The target was a toxin from Alteromonadaceae, possibly a single domain of it.

Target sequence: MNRYILSNKAEEDIADIYEYSANTHSDIQAEAYLVALHEALSMLAESPNLGTSAEDIRANYFQFPVQKHMVFYKKINDNILVVRVLHQQIKYAMHFSN

Starting minibinder sequence: SSLAEFKLFRARNFAQALRNSELDEDEIAEIVRGVEDANGRPIKSLEELISFLESPEAASMSARILMRAFRRFYRILRRRRAQ

Modelled complex:
Amino acid sequence: MNRYILSNKAEEDIADIYEYSANTHSDIQAEAYLVALHEALSMLAESPNLGTSAEDIRANYFQFPVQKHMVFYKKINDNILVVRVLHQQIKYAMHFSN
Amino acid sequence: SSLAEFKLFRARNFAQALRNSELDEDEIAEIVRGVEDANGRPIKSLEELISFLESPEAASMSARILMRAFRRFYRILRRRRAQ
Repeated sequence: MNRYILSNKAEEDIADIYEYSANTHSDIQAEAYLVALHEALSMLAESPNLGTSAEDIRANYFQFPVQKHMVFYKKINDNILVVRVLHQQIKYAMHFSN
Repeated sequence: SSLAEFKLFRARNFAQALRNSELDEDEIAEIVRGVEDANGRPIKSLEELISFLESPEAASMSARILMRAFRRFYRILRRRRAQ
């Protein structure tokens, strides 16, 4: 069974999303968003070709929208590595530095 | 439920990351500040936090508390890389 792996930056992105949503809306809404994200990432791990190429940002990167965020990931062996989870209105290039 | 599965998945990843980090006393205190177990009891040490995160009871942890502890930890790691 294929799994998704979160980078340290993606872990922080998700924690920031939760905090923003919980403070702006409610814990219930923030929790529902985390569930939706988890389900989407699990689906991507099983079907990595659901995303589209993000070659304009980095070679071998893929992207997939989840609600108001874009998931950026790479395919690795039998898994996916989630690199970032960024709000869709952000200019992505400034968030991808090595 | 999906929320419980998500919390356990994230808790286990967090525990592993904590085990692999060399945190000082001030960093540990920052991470565990306000963190409670499933019964509302304060978690006071890194070992207590790791043990709780690895247990089935982590599924009952407040998602807000869990995510705040995550945020603190990963911000500490980012701060180290920026130095």

All structures and binding effects here were predicted by a model, and experiments might show otherwise.

The first design made the swap R10M in binder helix 1, where Arg10 had rested on target Leu6 and formed a salt bridge with target Glu11. R10M was flagged as probably far tighter than the start in the prediction, and became the parent sequence. Met10 only grazed target Leu6 and Ile14, but binder Phe9 now reached target Leu6 and binder Asn13 hydrogen-bonded to target Glu11. A nonpolar residue may have suited this greasy patch better than a charged one.

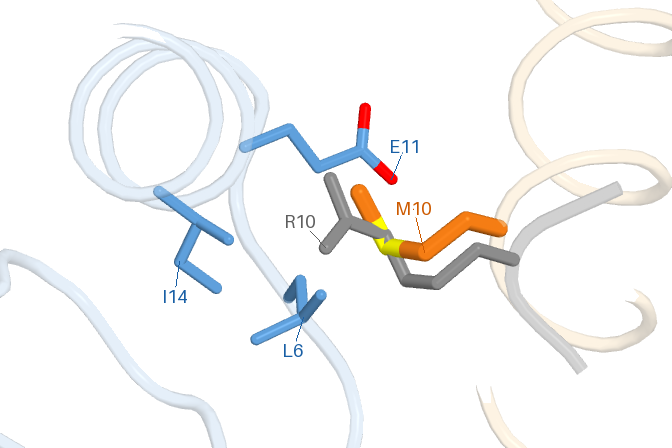
R10M with target Leu6, Glu11 and Ile14, showing the old side chain in gray, the new in orange and target residues in blue. Here and below, any dashes link polar atoms that lie close in one sampled model; the text counts only contacts that most of the models share.

F6L replaced binder Phe6, which lay against target Leu34 and His38. With F6L, the modelled binder appeared to bind much less tightly, and the swap was dropped. Leucine kept both partners, so the contacts did not explain the loss.

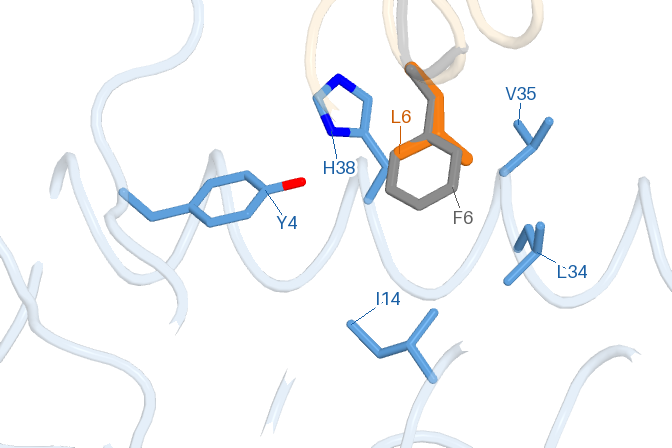
F6L beside target Tyr4, Ile14, Leu34, Val35 and His38.

In binder helix 5, M67R changed a methionine that touched target Ala15, Tyr18 and Leu34. Once M67R was in place, the binder was predicted to bind far more loosely, so Met67 stayed. The arginine could not be placed reliably. A charge was probably unwelcome on this largely nonpolar surface.

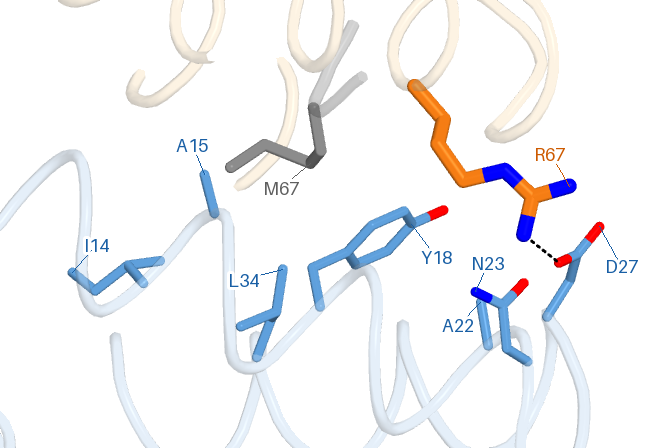
M67R with target Ile14, Ala15, Tyr18, Ala22, Asn23, Asp27 and Leu34.

E5D/M10F altered binder Glu5, which skimmed target His38, and binder Met10, which skimmed target Leu6 and Ile14. Checked in silico, the pair looked like an upgrade and was carried forward. Asp5 still only brushed target His38, while Phe10 leaned on target Glu11 and binder Phe70 gained target Glu12 and Ala15. The added packing may have helped, though neither swap could be credited alone.

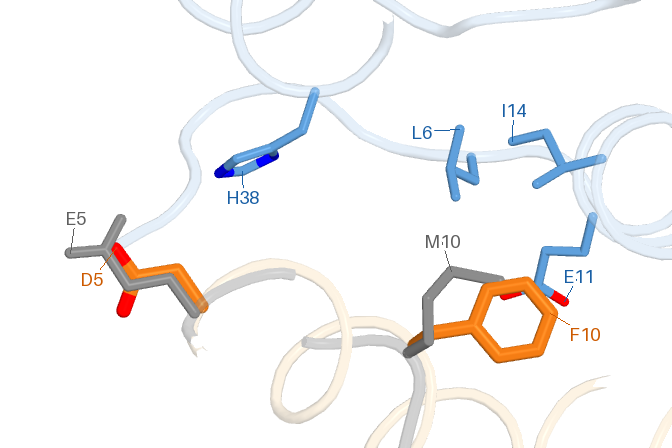
E5D/M10F near target Leu6, Glu11, Ile14 and His38.

E22K/M67F changed binder Glu22, a loop residue without lasting target contact, and binder Met67, then against target Ala15 and Tyr18. The mutant looked like a large step backward in the model and was set aside. Lys22 found no partner, and Phe67 touched target Tyr18 and Leu34 but not Ala15. A rigid ring may have fitted worse than flexible methionine, although the swaps were not separated.

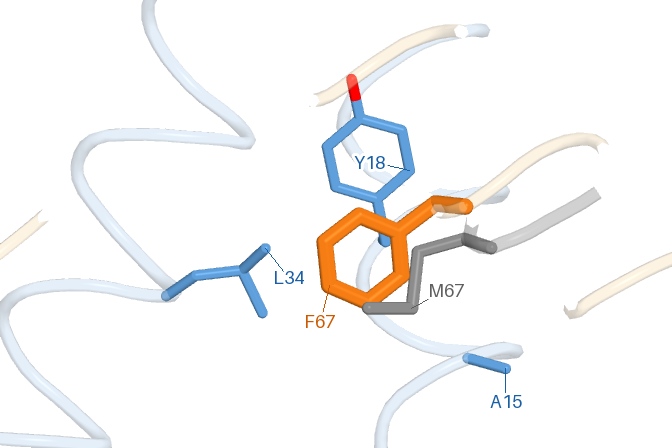
M67F with target Ala15, Tyr18 and Leu34.

F6Y added a hydroxyl to binder Phe6, still seated on target Leu34 and His38. What F6Y did to predicted binding was weaken it greatly, and the parent sequence stood. No dependable placement emerged for the tyrosine, so any cost of burying its hydroxyl remained a guess.

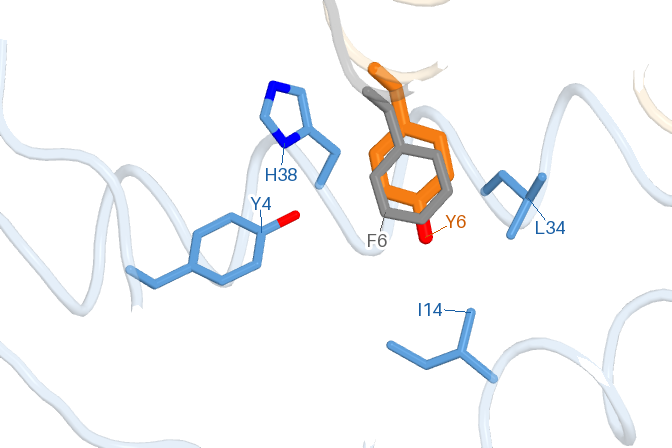
F6Y near target Tyr4, Ile14, Leu34 and His38.

R71N shortened binder Arg71 in helix 5, which lay along target Ala15 and Glu19 and formed a salt bridge with target Asp16. The prediction flagged R71N as probably far looser than the parent sequence, and it was discarded. Asn71 made only a hydrogen bond to target Glu19, and binder Arg78 lost its salt bridge to target Glu12. This acidic stretch seemed to need a long, positive side chain.

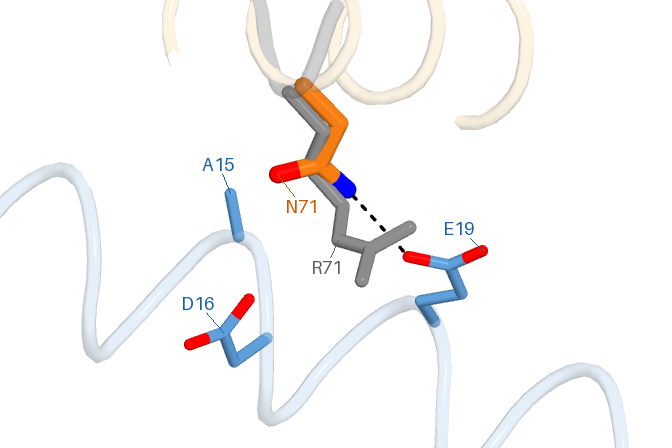
R71N facing target Ala15, Asp16 and Glu19.

A17S changed binder Ala17, a helix 1 residue with no persistent target contact. With A17S, the modelled binder appeared to bind more tightly, and the design became the parent sequence. Ser17 had no steady partner either, though binder Phe9 gained target Arg3. The contacts offered no direct explanation.

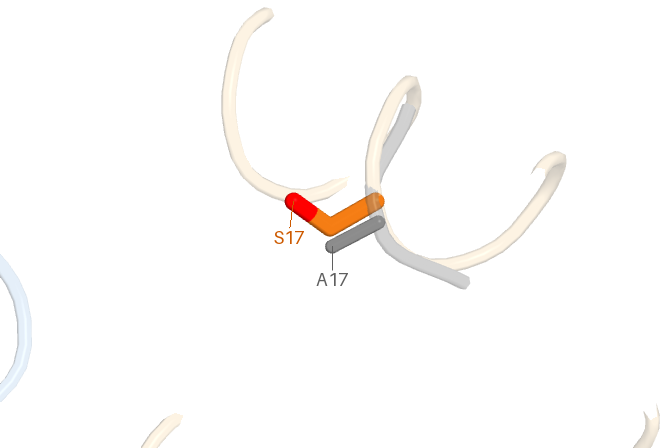
A17S, with no target residue close enough to draw.

F9L replaced binder Phe9 in helix 1, which covered target Arg3, Tyr4 and Leu6. Once the swap was made, the binder was expected to bind about as before, and Phe9 was retained. Leu9 gave up target Arg3 but held Tyr4 and Leu6, which suggested that a ring was not essential here.

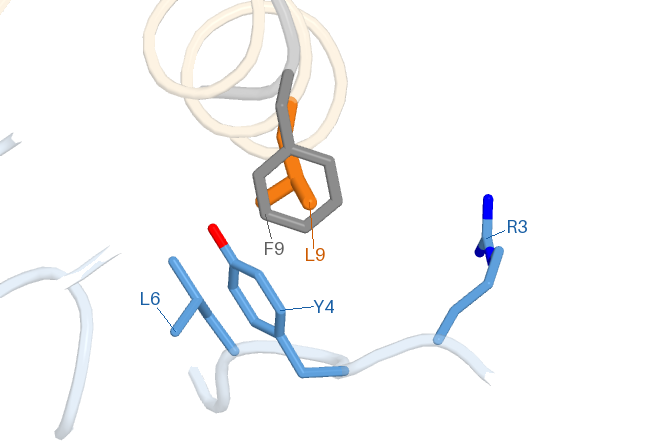
F9L beside target Arg3, Tyr4 and Leu6.

R71Q returned to binder Arg71, with its packing against target Ala15 and Glu19 and its salt bridge to Asp16. Checked in silico, it looked like a major downgrade and was not kept. Gln71 touched target Ala15 and hydrogen-bonded to that residue's backbone and to target Asp16. As with asparagine, neutral hydrogen bonds apparently could not replace arginine's charge and reach.

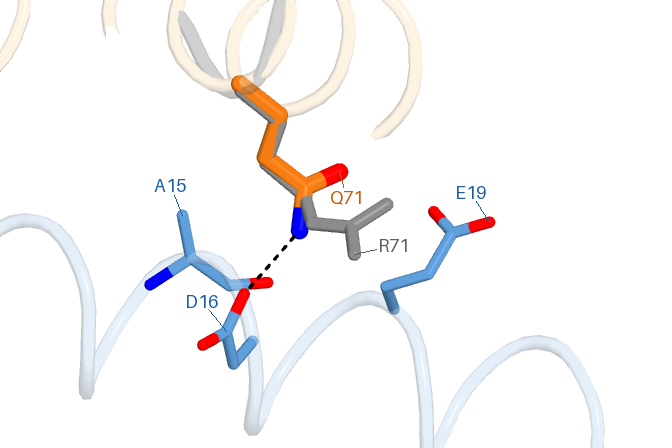
R71Q facing target Ala15, Asp16 and Glu19.

E57D shortened binder Glu57 in helix 4, which had no regular contact with the target. The mutant looked like a wash in the model, leaving the parent sequence unchanged. Asp57 kept the charge and also found no partner, which probably explained the indifference.

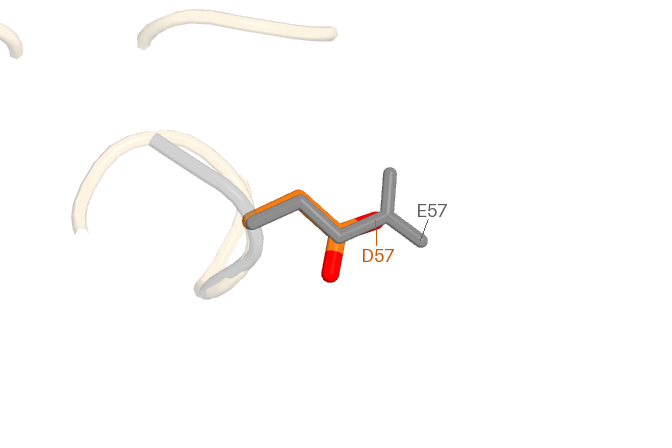
E57D, with no target residue near enough to show.

R64K changed binder Arg64 in helix 5, which touched target Tyr18 and Asp27, with a backbone hydrogen bond to the former and a salt bridge to the latter. What R64K did to computed binding was leave it about as it was, so Arg64 stayed. Lys64 reproduced those contacts, suggesting that either positive residue could serve.

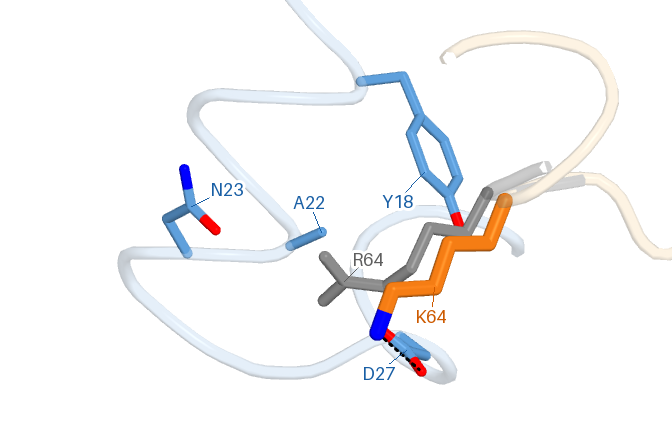
R64K with target Tyr18, Ala22, Asn23 and Asp27.

F9I/F70I replaced binder Phe9, on target Arg3, Tyr4 and Leu6, and binder Phe70 in helix 5, on target Glu11, Glu12 and Ala15. The model flagged the pair as probably looser than the parent sequence, and it was dropped. Ile9 held only target Tyr4, while Ile70 kept target Glu11 and Ala15. Isoleucine, branched near the backbone, may have covered the target loop less well than phenylalanine or leucine, but neither swap was tested alone.

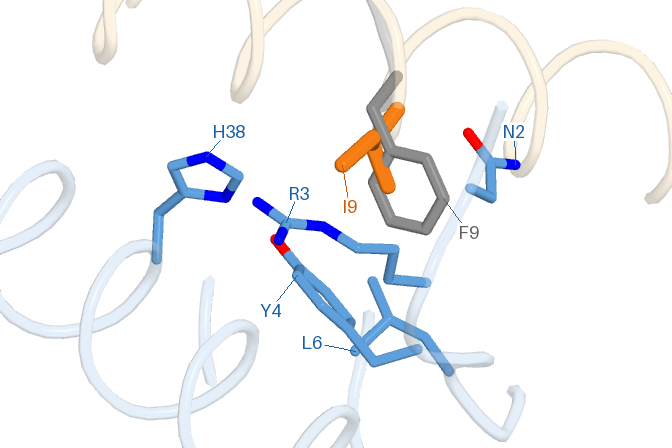
F9I near target Asn2, Arg3, Tyr4, Leu6 and His38.

F10M/F70I changed binder Phe10, which leaned on target Glu11, and again binder Phe70, on target Glu11, Glu12 and Ala15. With this pair, the modelled binder appeared to bind more tightly, and both swaps entered the parent sequence. Met10 settled against target Leu6 and Ile14, and Ile70 kept target Glu11 and Ala15. Binder Phe6 reached target Ile14, while binder Asp5 gained a salt bridge to target Arg3 and a hydrogen bond to target His38. Helix 1 may have seated better, though the credit could not be divided between the swaps.

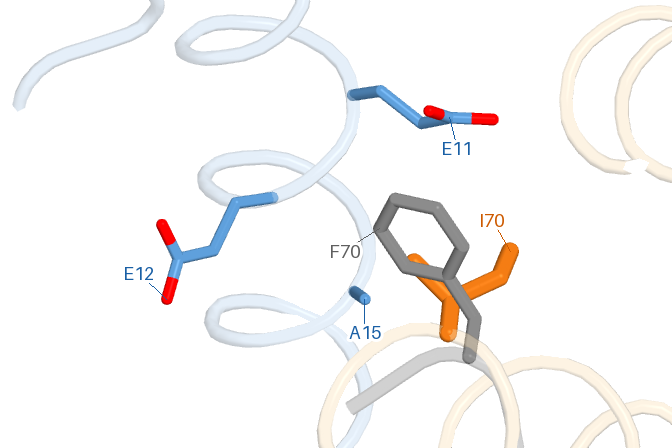
F70I beside target Glu11, Glu12 and Ala15.

S17T/V32L altered binder Ser17, by then hydrogen-bonded to target Glu11, and binder Val32 in helix 2, which lacked a stable target contact. Once both were in place, the binder was predicted to bind much as before, and neither was kept. Thr17 preserved the hydrogen bond and Leu32 gained no partner, so the interface probably changed little.

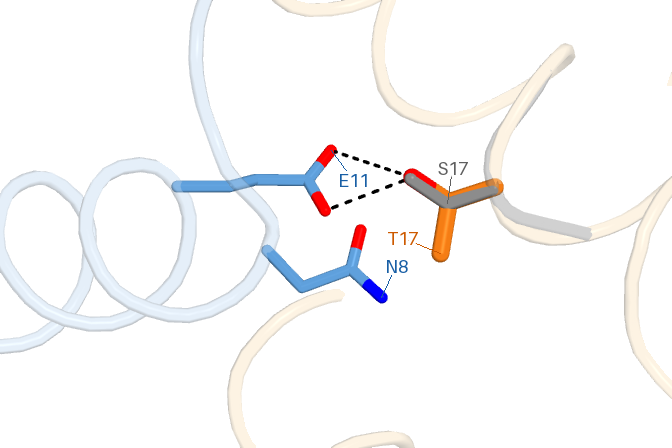
S17T near target Asn8 and Glu11.

F6L was tried again, with binder Phe6 now touching target Ile14, Leu34 and His38. Checked in silico, it looked like a wash, and Phe6 stayed. Binder Leu6 lay against target Leu34, Val35 and His38, and binder Met67 regained target Leu34. Those additions may have offset the missing ring. Given the earlier large loss, tolerance for leucine seemed to depend on the surrounding sequence.

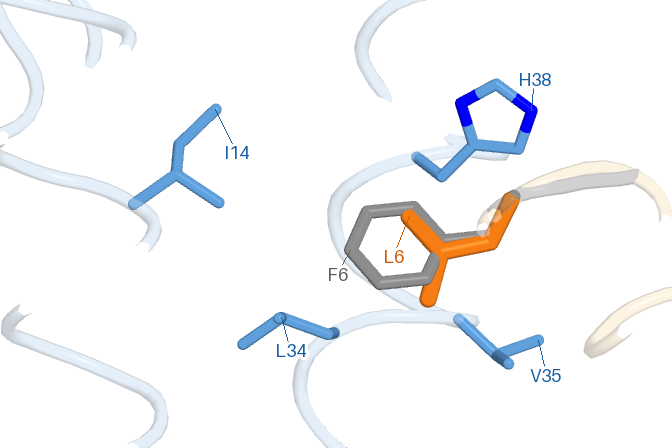
F6L with target Ile14, Leu34, Val35 and His38.

N13S shortened binder Asn13 in helix 1, which rested on target Leu6. The mutant looked about even with the parent sequence in the prediction and was not adopted. Ser13 hydrogen-bonded to target Glu11, while binder Asp5 lost its links to target Arg3 and His38. Gains and losses may have cancelled.

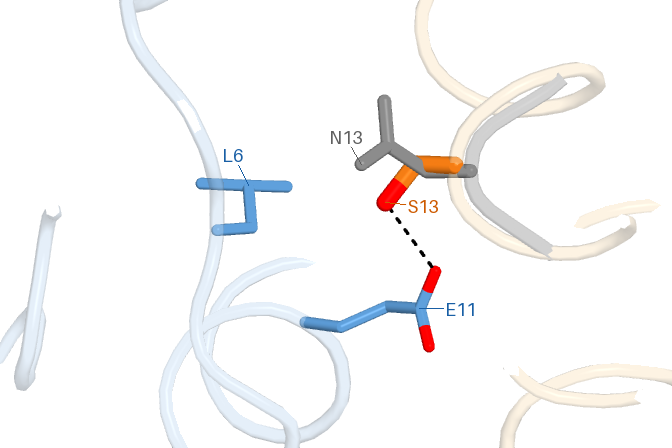
N13S beside target Leu6 and Glu11.

The best design overall came from the F10M/F70I step. It differed from the start by E5D/R10M/A17S/F70I and was predicted to bind far better, with a confidently modelled interface.

Final sequence: SSLADFKLFMARNFAQSLRNSELDEDEIAEIVRGVEDANGRPIKSLEELISFLESPEAASMSARILMRAIRRFYRILRRRRAQ

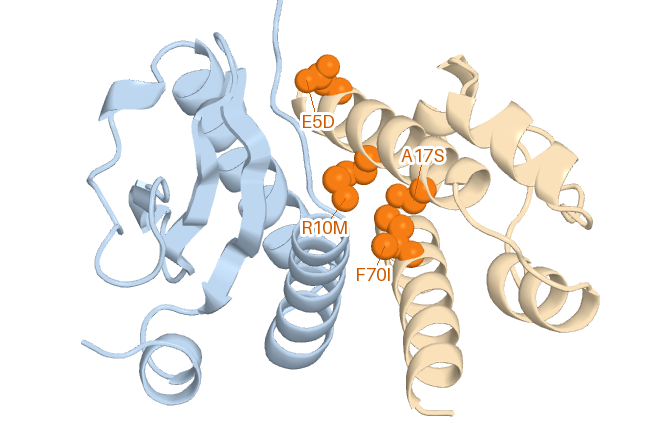
The whole final complex, with the target pale blue, the binder pale orange and side chains that differ from the start as orange spheres.

The predictions favored a binder that gripped this target through helices 1 and 5. On helix 1, they favored nonpolar side chains: Phe6 against target Ile14, Leu34 and His38, phenylalanine or leucine at position 9 against target Tyr4 and Leu6, and methionine over arginine at position 10. Binder Ser17 was beneficial, while Asp5 and Ile70 were supported only as members of paired swaps.

On helix 5, they favored flexible, nonpolar Met67 against target Ala15 and Tyr18, with positive residues facing the target's acids. Binder Arg71, paired with target Asp16 and Glu19, was the clearest case, while position 64 accepted arginine or lysine opposite target Asp27. Binder Arg68 and Arg78 also formed salt bridges but were never varied. The predictions argued against neutral amides at binder position 71, arginine at 67 and tyrosine at 6, with leucine at 6 tolerated only in the later background. Phenylalanine at 67 and isoleucine at 9 were suspect too, though only from paired swaps.